# Shaping a minibinder against 4-hydroxybenzoyl-CoA thioesterase

Our target is 4-hydroxybenzoyl-CoA thioesterase from Aromatoleum.

Here is its sequence: MPRIKVELPERFSFAIEIPVQALHINGAGHVDNAQMVVLISGAREAFFVGLGYNQNNVEGLGTVITDAAFQYMSEAFEGETLVFRLAANDFNRYGGDIVCRVSERESGREVARAKLGFVFFDYTTRKVAPIPPRFLERVAAA

And here is the 64-residue minibinder we start from: ESKVTITVDKEIDEDGNLDVTVTFRDKKTGEVLNEIEAELAPGEQLLVISFFEGVAYPVTVEFN

Structure prediction before any mutation:
Amino acid sequence: MPRIKVELPERFSFAIEIPVQALHINGAGHVDNAQMVVLISGAREAFFVGLGYNQNNVEGLGTVITDAAFQYMSEAFEGETLVFRLAANDFNRYGGDIVCRVSERESGREVARAKLGFVFFDYTTRKVAPIPPRFLERVAAA
Amino acid sequence: ESKVTITVDKEIDEDGNLDVTVTFRDKKTGEVLNEIEAELAPGEQLLVISFFEGVAYPVTVEFN
Repeated sequence: MPRIKVELPERFSFAIEIPVQALHINGAGHVDNAQMVVLISGAREAFFVGLGYNQNNVEGLGTVITDAAFQYMSEAFEGETLVFRLAANDFNRYGGDIVCRVSERESGREVARAKLGFVFFDYTTRKVAPIPPRFLERVAAA
Repeated sequence: ESKVTITVDKEIDEDGNLDVTVTFRDKKTGEVLNEIEAELAPGEQLLVISFFEGVAYPVTVEFN
């Protein structure tokens, strides 16, 4: 039986800090679960930018999310700064996973984890495409 | 009409955490399309999204 867990890699190759602002806060006074998804999505884009790409153009290919898991572990509040640590791993012929760990900067409190499965997609042929070797080289060098 | 069958299996582990398995199956064939396992501490939540034939299938699990 195939099982996928939200497990963290030994090392993260990318990190970005994002301050929590009022627009992220729900009526209960903490970061909304939907806003956490938005923040993680932004961190994913920053990950690709840090490799010299963007998520819609990696060696001429796009990336398409195939599945996602978000684990919400503790609350975050306005005035805190969240650290998003990312890595790409579990590569296969057509893509892999992006794993994200979110923690509060001052306390180190773990706030959330995410695992985003993706494939490369060639919009000219409209088909899933093999992972570009240069993408793998850049990920390994990061 | 949904083309995906979703099952959620829950079990408390030895540490008092909730072991969750979310399984997405093709309703016609019974084929497993995706399966996610997570371990939730009390008060934690899990959101899983799987895509099938252009449709998103979200599932939320809470440990309360």

Every structure and outcome we discuss is a computational prediction about the binding interface, not a measurement.

## The target strand from Ile65 to Tyr72

We begin with Gln45Gly/Leu47Trp, made on the starting design, our reference until something beats it. The binder's Gln45 hydrogen-bonds to target Asn33 and lies against Tyr72, while its Leu47 rests on target Phe70. Set against the reference, this variant is predicted to be a roughly equivalent binder, so we leave it behind. Both positions keep their backbone hydrogen bonds. Tryptophan also reaches target Val37, but glycine gives up the glutamine's side-chain contacts, and binder Glu37 loses its salt bridge to target Arg3. Gains and losses may cancel.

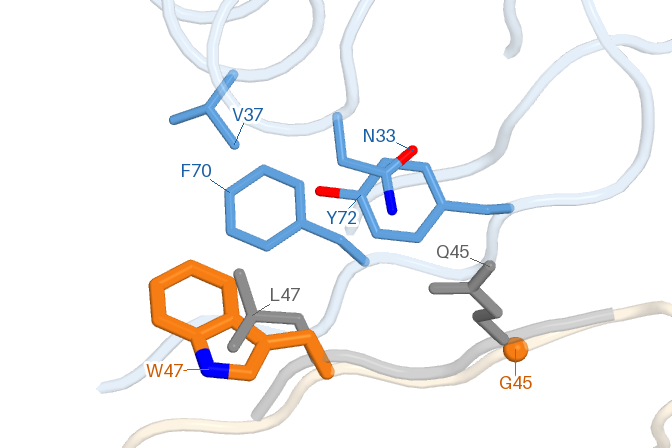
Gln45Gly/Leu47Trp, with old side chains in gray, new ones in orange, and target Asn33, Val37, Phe70 and Tyr72 in blue. Dashes in these pictures mark polar contacts in a single prediction; the text counts only contacts that most of the models share.

Next comes Ser50Arg, replacing a serine that only grazes target Thr66. The predicted effect on the binder's hold: tighter. Arginine lies along target Asp67 and forms a salt bridge with it, and binder Asn34 gains a hydrogen bond to the same aspartate. A long, positive side chain probably suits an acid that serine cannot reach. This becomes our reference.

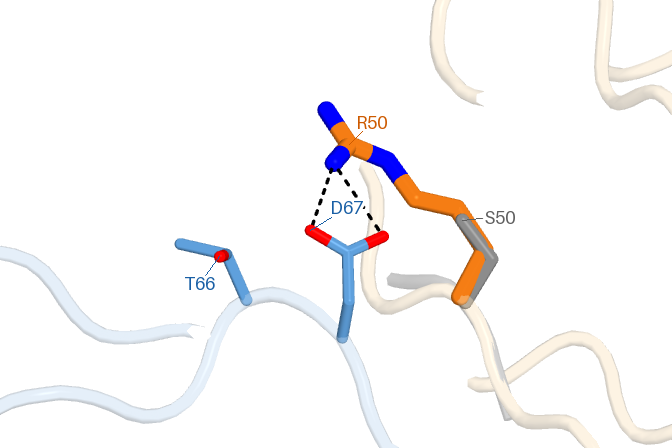
Ser50Arg beside target Thr66 and Asp67.

Now take Ala38Glu, where the alanine brushes target Val6. Ala38Glu versus the reference: far weaker in the prediction. The binder can no longer be placed reliably, so we have no new contacts to read. A long, charged side chain may be costly beside that nonpolar valine. We keep alanine.

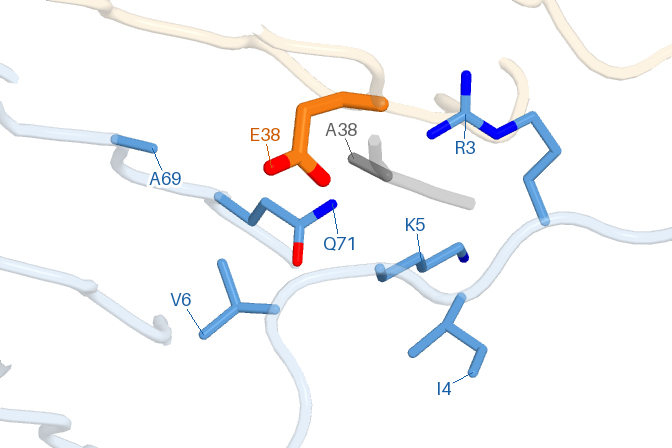
Ala38Glu among target Arg3, Ile4, Lys5, Val6, Ala69 and Gln71.

In Val48Leu/Arg50Asn, we replace a valine that skims target Ala68 and Ala69, and the arginine paired with Asp67. This variant is modelled as a much weaker binder than the reference. Leucine settles against target Ala69, but asparagine hardly reaches Asp67, and the binder shifts, losing contacts with target Ile4 and Gln71. The missing salt bridge is a likely contributor, though the leucine could matter too.

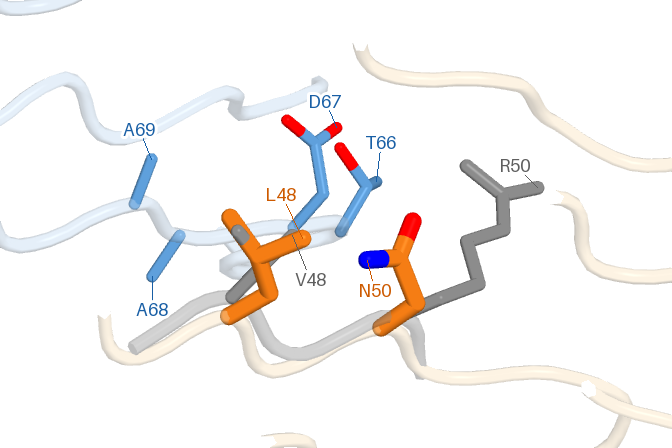
Val48Leu/Arg50Asn along target Thr66, Asp67, Ala68 and Ala69.

Our next step is Asn34Glu/Ile36Phe/Phe63Arg. The asparagine hydrogen-bonds to target Asp67, both it and the isoleucine touch target Ile4, and the phenylalanine has no lasting target contact. The expected hold: far looser. Binder Phe36 still meets target Ile4, but neither new charged residue engages. The binder shifts, picking up target Met1 and Pro2 and losing contacts with Gln71. Repulsion between the glutamate and target Asp67 is plausible, but we cannot separate the substitutions.

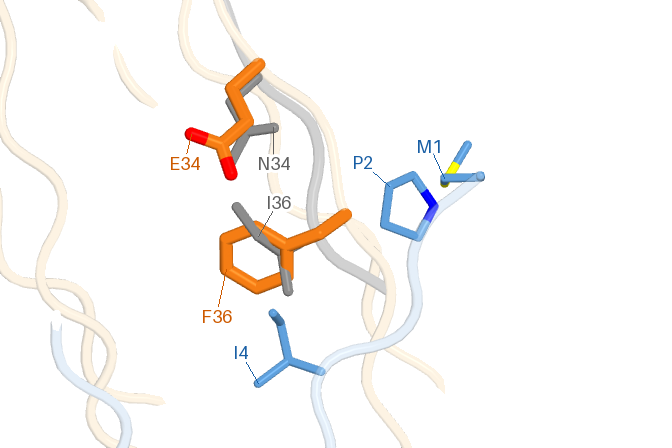
Asn34Glu/Ile36Phe near target Met1, Pro2 and Ile4, with the old binder laid onto the new pose.

## Along the binder's fourth strand

Consider Glu44Gln/Leu47Phe/Phe51Tyr. On the target, the glutamate hydrogen-bonds to Gln71 and touches Met73, the leucine meets Phe70, and the phenylalanine covers Ile65 and Thr66. This trio versus the reference: predicted stronger, and we carry it forward. The new residues keep much the same partners, although tyrosine lets go of target Ile65. Elsewhere, binder Ile49 closes onto target Ala68, and binder Asn34 loses its hydrogen bond to target Asp67. These contacts do not clearly explain the gain.

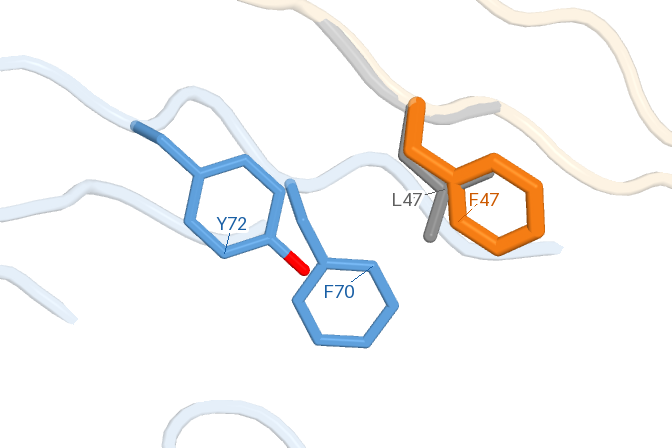
Leu47Phe beside target Phe70 and Tyr72.

From there we try Gln44Glu/Tyr51Phe/Glu62Ser. The glutamine contacts target Gln71 and Met73, the tyrosine sits on target Thr66, and binder Glu62 has no regular partner on the target. Compared with the reference, the variant is computed to bind more weakly, and we drop it. The contacts survive, and phenylalanine even regains target Ile65, so they offer no explanation. Perhaps position 44 prefers a neutral side chain, but this step does not isolate that.

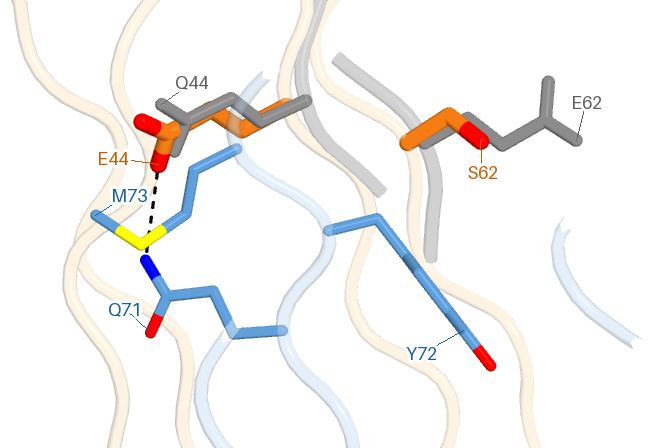
Gln44Glu/Glu62Ser, shown with target Gln71, Tyr72 and Met73.

The next change is Lys10Met/Leu46Phe. The lysine makes no persistent target contact, and the leucine leans on target Gln71. Its modelled effect on the hold: much looser. Yet the phenylalanine spreads across target Val6, Ala69, Phe70 and Gln71, while methionine stays out of contact. The ring might crowd the interface, or losing lysine might disturb the binder itself; the added contacts don't account for the result.

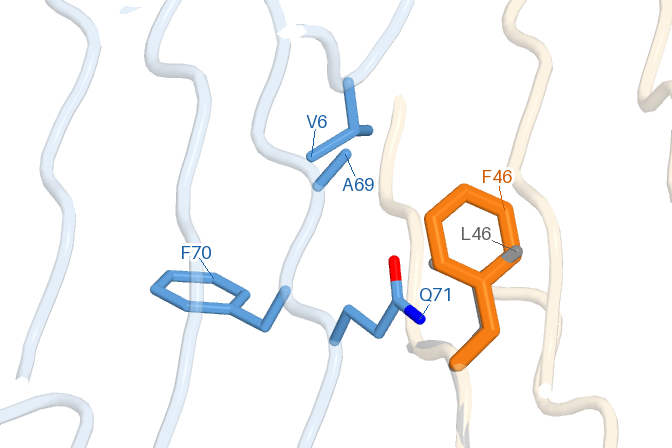
Leu46Phe among target Val6, Ala69, Phe70 and Gln71.

What about Val20His/Ala38Lys/Phe47Trp? The valine does not engage the target, the alanine now grazes target Gln71, and the phenylalanine lies on target Phe70. Against the reference: far weaker, by prediction. No dependable arrangement of the complex emerges. A long, charged residue at position 38 is again a suspect, though either companion could contribute.

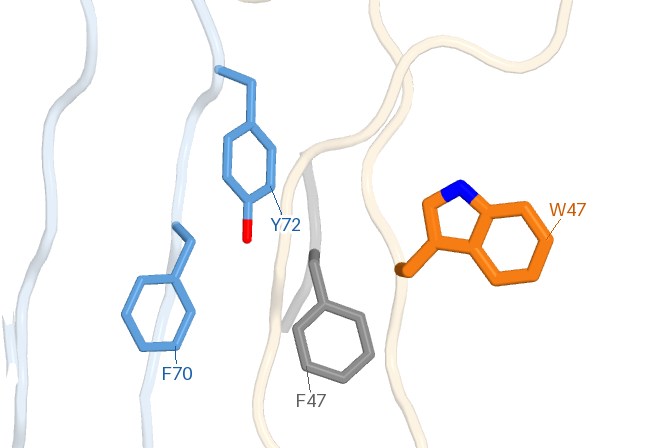
Phe47Trp near target Phe70 and Tyr72, with the variant laid onto the earlier design's pose.

## The target's N-terminal loop and the strand nearby

We turn to Asn34Gln/Glu37Ile/Ile49Phe. The asparagine touches target Asp67, the glutamate lies against target Lys5 and hydrogen-bonds to its backbone, and the isoleucine pairs with target Ala68. Set beside the reference, this is predicted to be a weaker binder. Glutamine hydrogen-bonds to target Asp67, the new isoleucine touches target Arg3 and makes backbone bonds to Ile4 and Val6, and phenylalanine reaches target Ile65, Asp67 and Ala68. Removing an acid beside the target's basic Arg3 and Lys5 may outweigh all that, but this is only a guess.

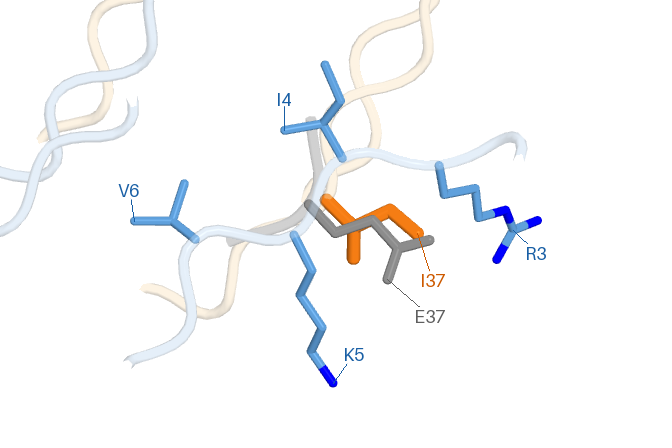
Glu37Ile beside target Arg3, Ile4, Lys5 and Val6.

Asn34Glu/Glu37Arg changes the same asparagine by target Asp67 and the same glutamate by target Lys5. The computed hold: far looser. We get no trustworthy placement of the binder. Each substitution would bring like charges together, glutamate near target Asp67 and arginine near target Arg3 and Lys5, so repulsion at either site is a reasonable inference.

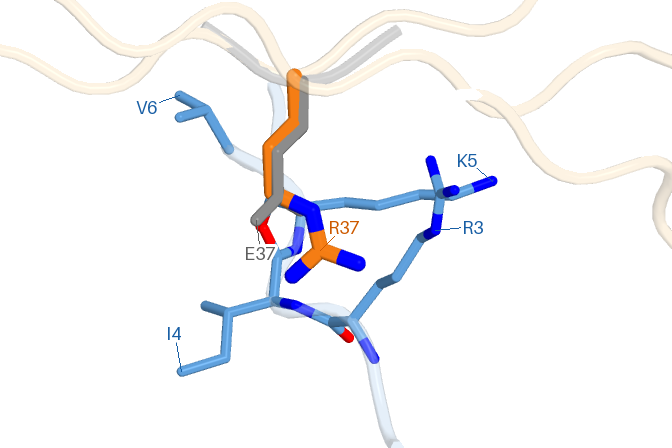
Glu37Arg near target Arg3 through Val6, with the variant laid onto the earlier design's pose.

Now Phe47Leu on its own, replacing the ring that rests on target Phe70. Leucine versus the reference: about equivalent in predicted binding. It keeps both the backbone bond and the side-chain contact with that residue, although binder Ile49 eases away from target Ala68. An aromatic ring seems unnecessary here. The reference stays as it is, with phenylalanine.

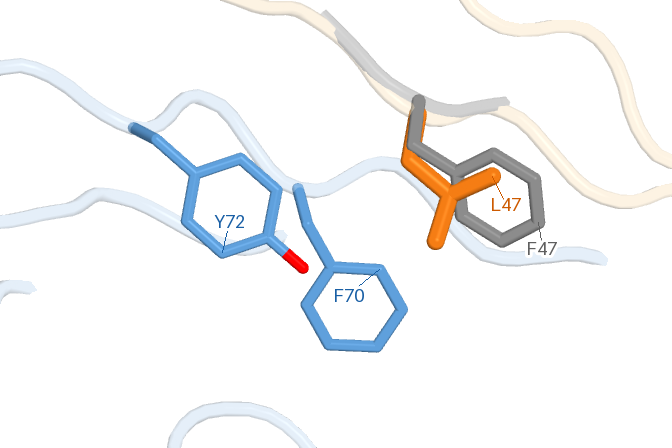
Phe47Leu beside target Phe70 and Tyr72.

In Val48Phe/Arg50Lys/Tyr51Met, we replace the valine that skims target Ala68 and Ala69, the arginine bridging to target Asp67, and the tyrosine on target Thr66. This variant is expected to bind far more weakly than the reference. Its position on the target is too uncertain to give us contacts. Lysine preserves the positive charge, so that charge alone apparently cannot carry this combination.

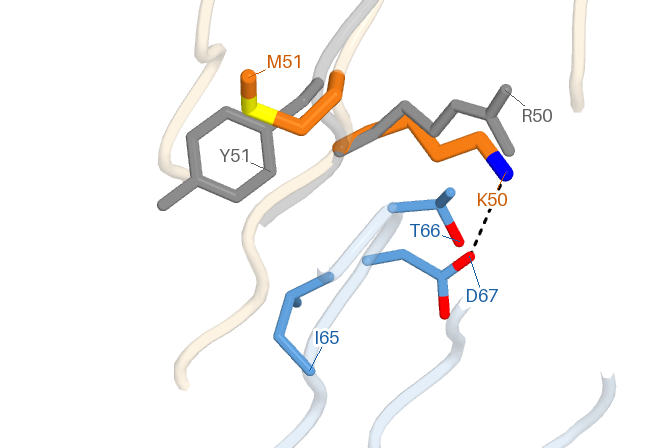
Arg50Lys/Tyr51Met with target Ile65, Thr66 and Asp67.

## Across the binder's third and fourth strands

Next is Ile36Tyr/Gln45Lys. The isoleucine now sits on target Ala69, and the glutamine hydrogen-bonds to target Asn33 while lying along Tyr72. The predicted effect on the grip: much looser. Tyrosine adds contact with target Ile4 and a hydrogen bond to Asp67. Lysine stays with target Tyr72 but loses Asn33. That lost bond, the tyrosine's bulk, or both could be responsible.

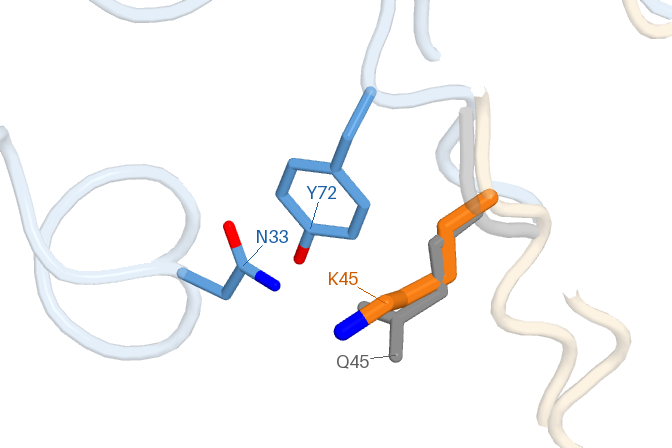
Gln45Lys beside target Asn33 and Tyr72.

Asp9Gln/Gln45Tyr replaces that same partner of target Asn33 and Tyr72, along with an aspartate that has no stable target contact. This pair versus the reference: modelled as far weaker. The complex has no reliable geometry for us to inspect. A rigid ring may be unable to reproduce the glutamine's hydrogen bond, though we cannot exclude an effect from position 9.

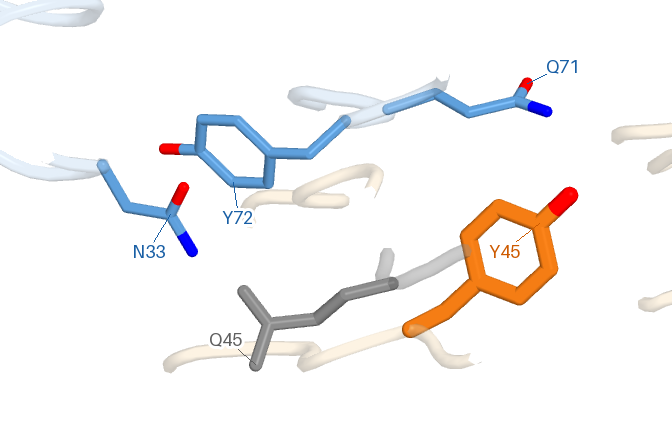
Gln45Tyr near target Asn33, Gln71 and Tyr72, with the variant laid onto the earlier design's pose.

Then we have Ala38Val/Phe47Leu, where alanine lightly meets target Gln71 and phenylalanine rests on target Phe70. Set against the reference, the variant is predicted to be a stronger binder, and it becomes our new reference. Valine fits against target Val6 and Gln71, while leucine keeps hold of target Phe70. Since Phe47Leu alone makes little difference, the credit likely goes to valine. A compact, nonpolar side chain seems to fill a space that suits neither glutamate nor, possibly, lysine.

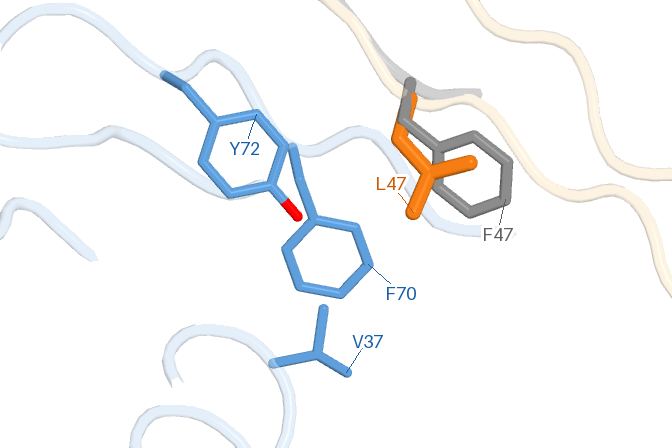
Phe47Leu with target Val37, Phe70 and Tyr72.

On that design we make Ile36Tyr/Glu37Pro/Glu39Asn. The isoleucine touches target Val6 and Ala69. Binder Glu37 has a salt bridge to target Arg3 and a backbone bond to Ile4, and the backbone of binder Glu39 bonds to target Gln71. The expected hold: far looser. Tyrosine meets target Asp67 and Ala69, and asparagine preserves the bond to Gln71, but proline only brushes target Lys5 and Val6. Proline has neither a charge nor a backbone NH, which could explain the loss, although its companions may share the blame.

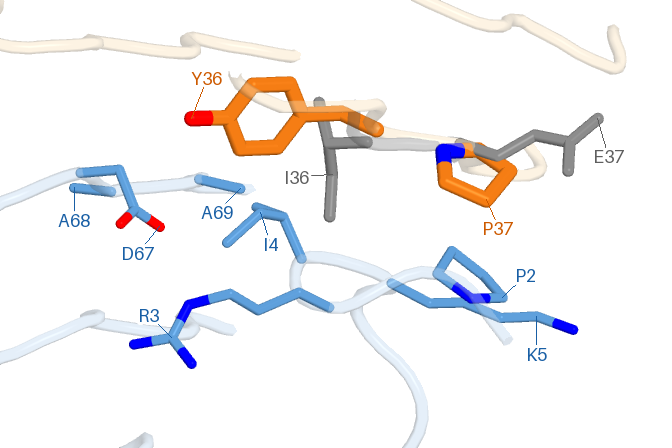
Ile36Tyr/Glu37Pro with target Pro2 through Lys5 and Asp67 through Ala69.

Now Tyr51Phe, where the tyrosine covers target Ile65 and Thr66 and pairs with the threonine's backbone. Phenylalanine versus the reference: computed to bind about equally well. It makes the same contacts, suggesting that the hydroxyl adds little. The reference keeps its tyrosine.

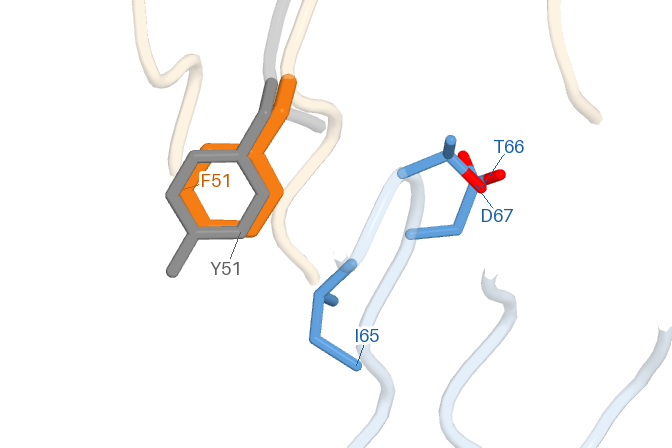
Tyr51Phe beside target Ile65, Thr66 and Asp67.

## The interface as a whole

Our best design carries Ala38Val/Glu44Gln/Ser50Arg/Phe51Tyr. It is predicted to bind far better than the start, and its interface is modelled with confidence.

Here is its sequence: ESKVTITVDKEIDEDGNLDVTVTFRDKKTGEVLNEIEVELAPGQQLLVIRYFEGVAYPVTVEFN

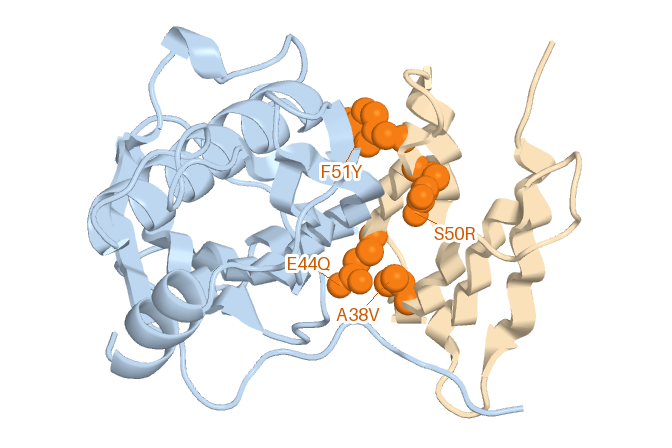
The whole final complex, with the target in pale blue, the binder in pale orange, and side chains that differ from the start as orange spheres.

So what does this target want? The predictions favor a binder that extends its sheet, with binder positions 45, 47, 49 and 51 making backbone hydrogen bonds to target Tyr72, Phe70, Ala68 and Thr66.

The clearest side-chain preferences on the binder are arginine at 50, facing target Asp67, and a compact hydrophobic residue at 38, against target Val6 and Gln71. Leucine and phenylalanine serve about equally at 47, as do tyrosine and phenylalanine at 51. By elimination, neutral glutamine looks preferable at 44, though it is never tested alone. With similar caution, the predictions favor keeping binder Gln45 for target Asn33, binder Glu37 for the basic loop around target Arg3, and moderate aliphatic side chains at 36, 46 and 48.

They disfavor long, charged residues at 38 and, judging from combined substitutions, like charges facing target Asp67 or Arg3, proline at 37, and bulky rings at 36, 45, 46, 48 or 49, even where those rings touch more of the target.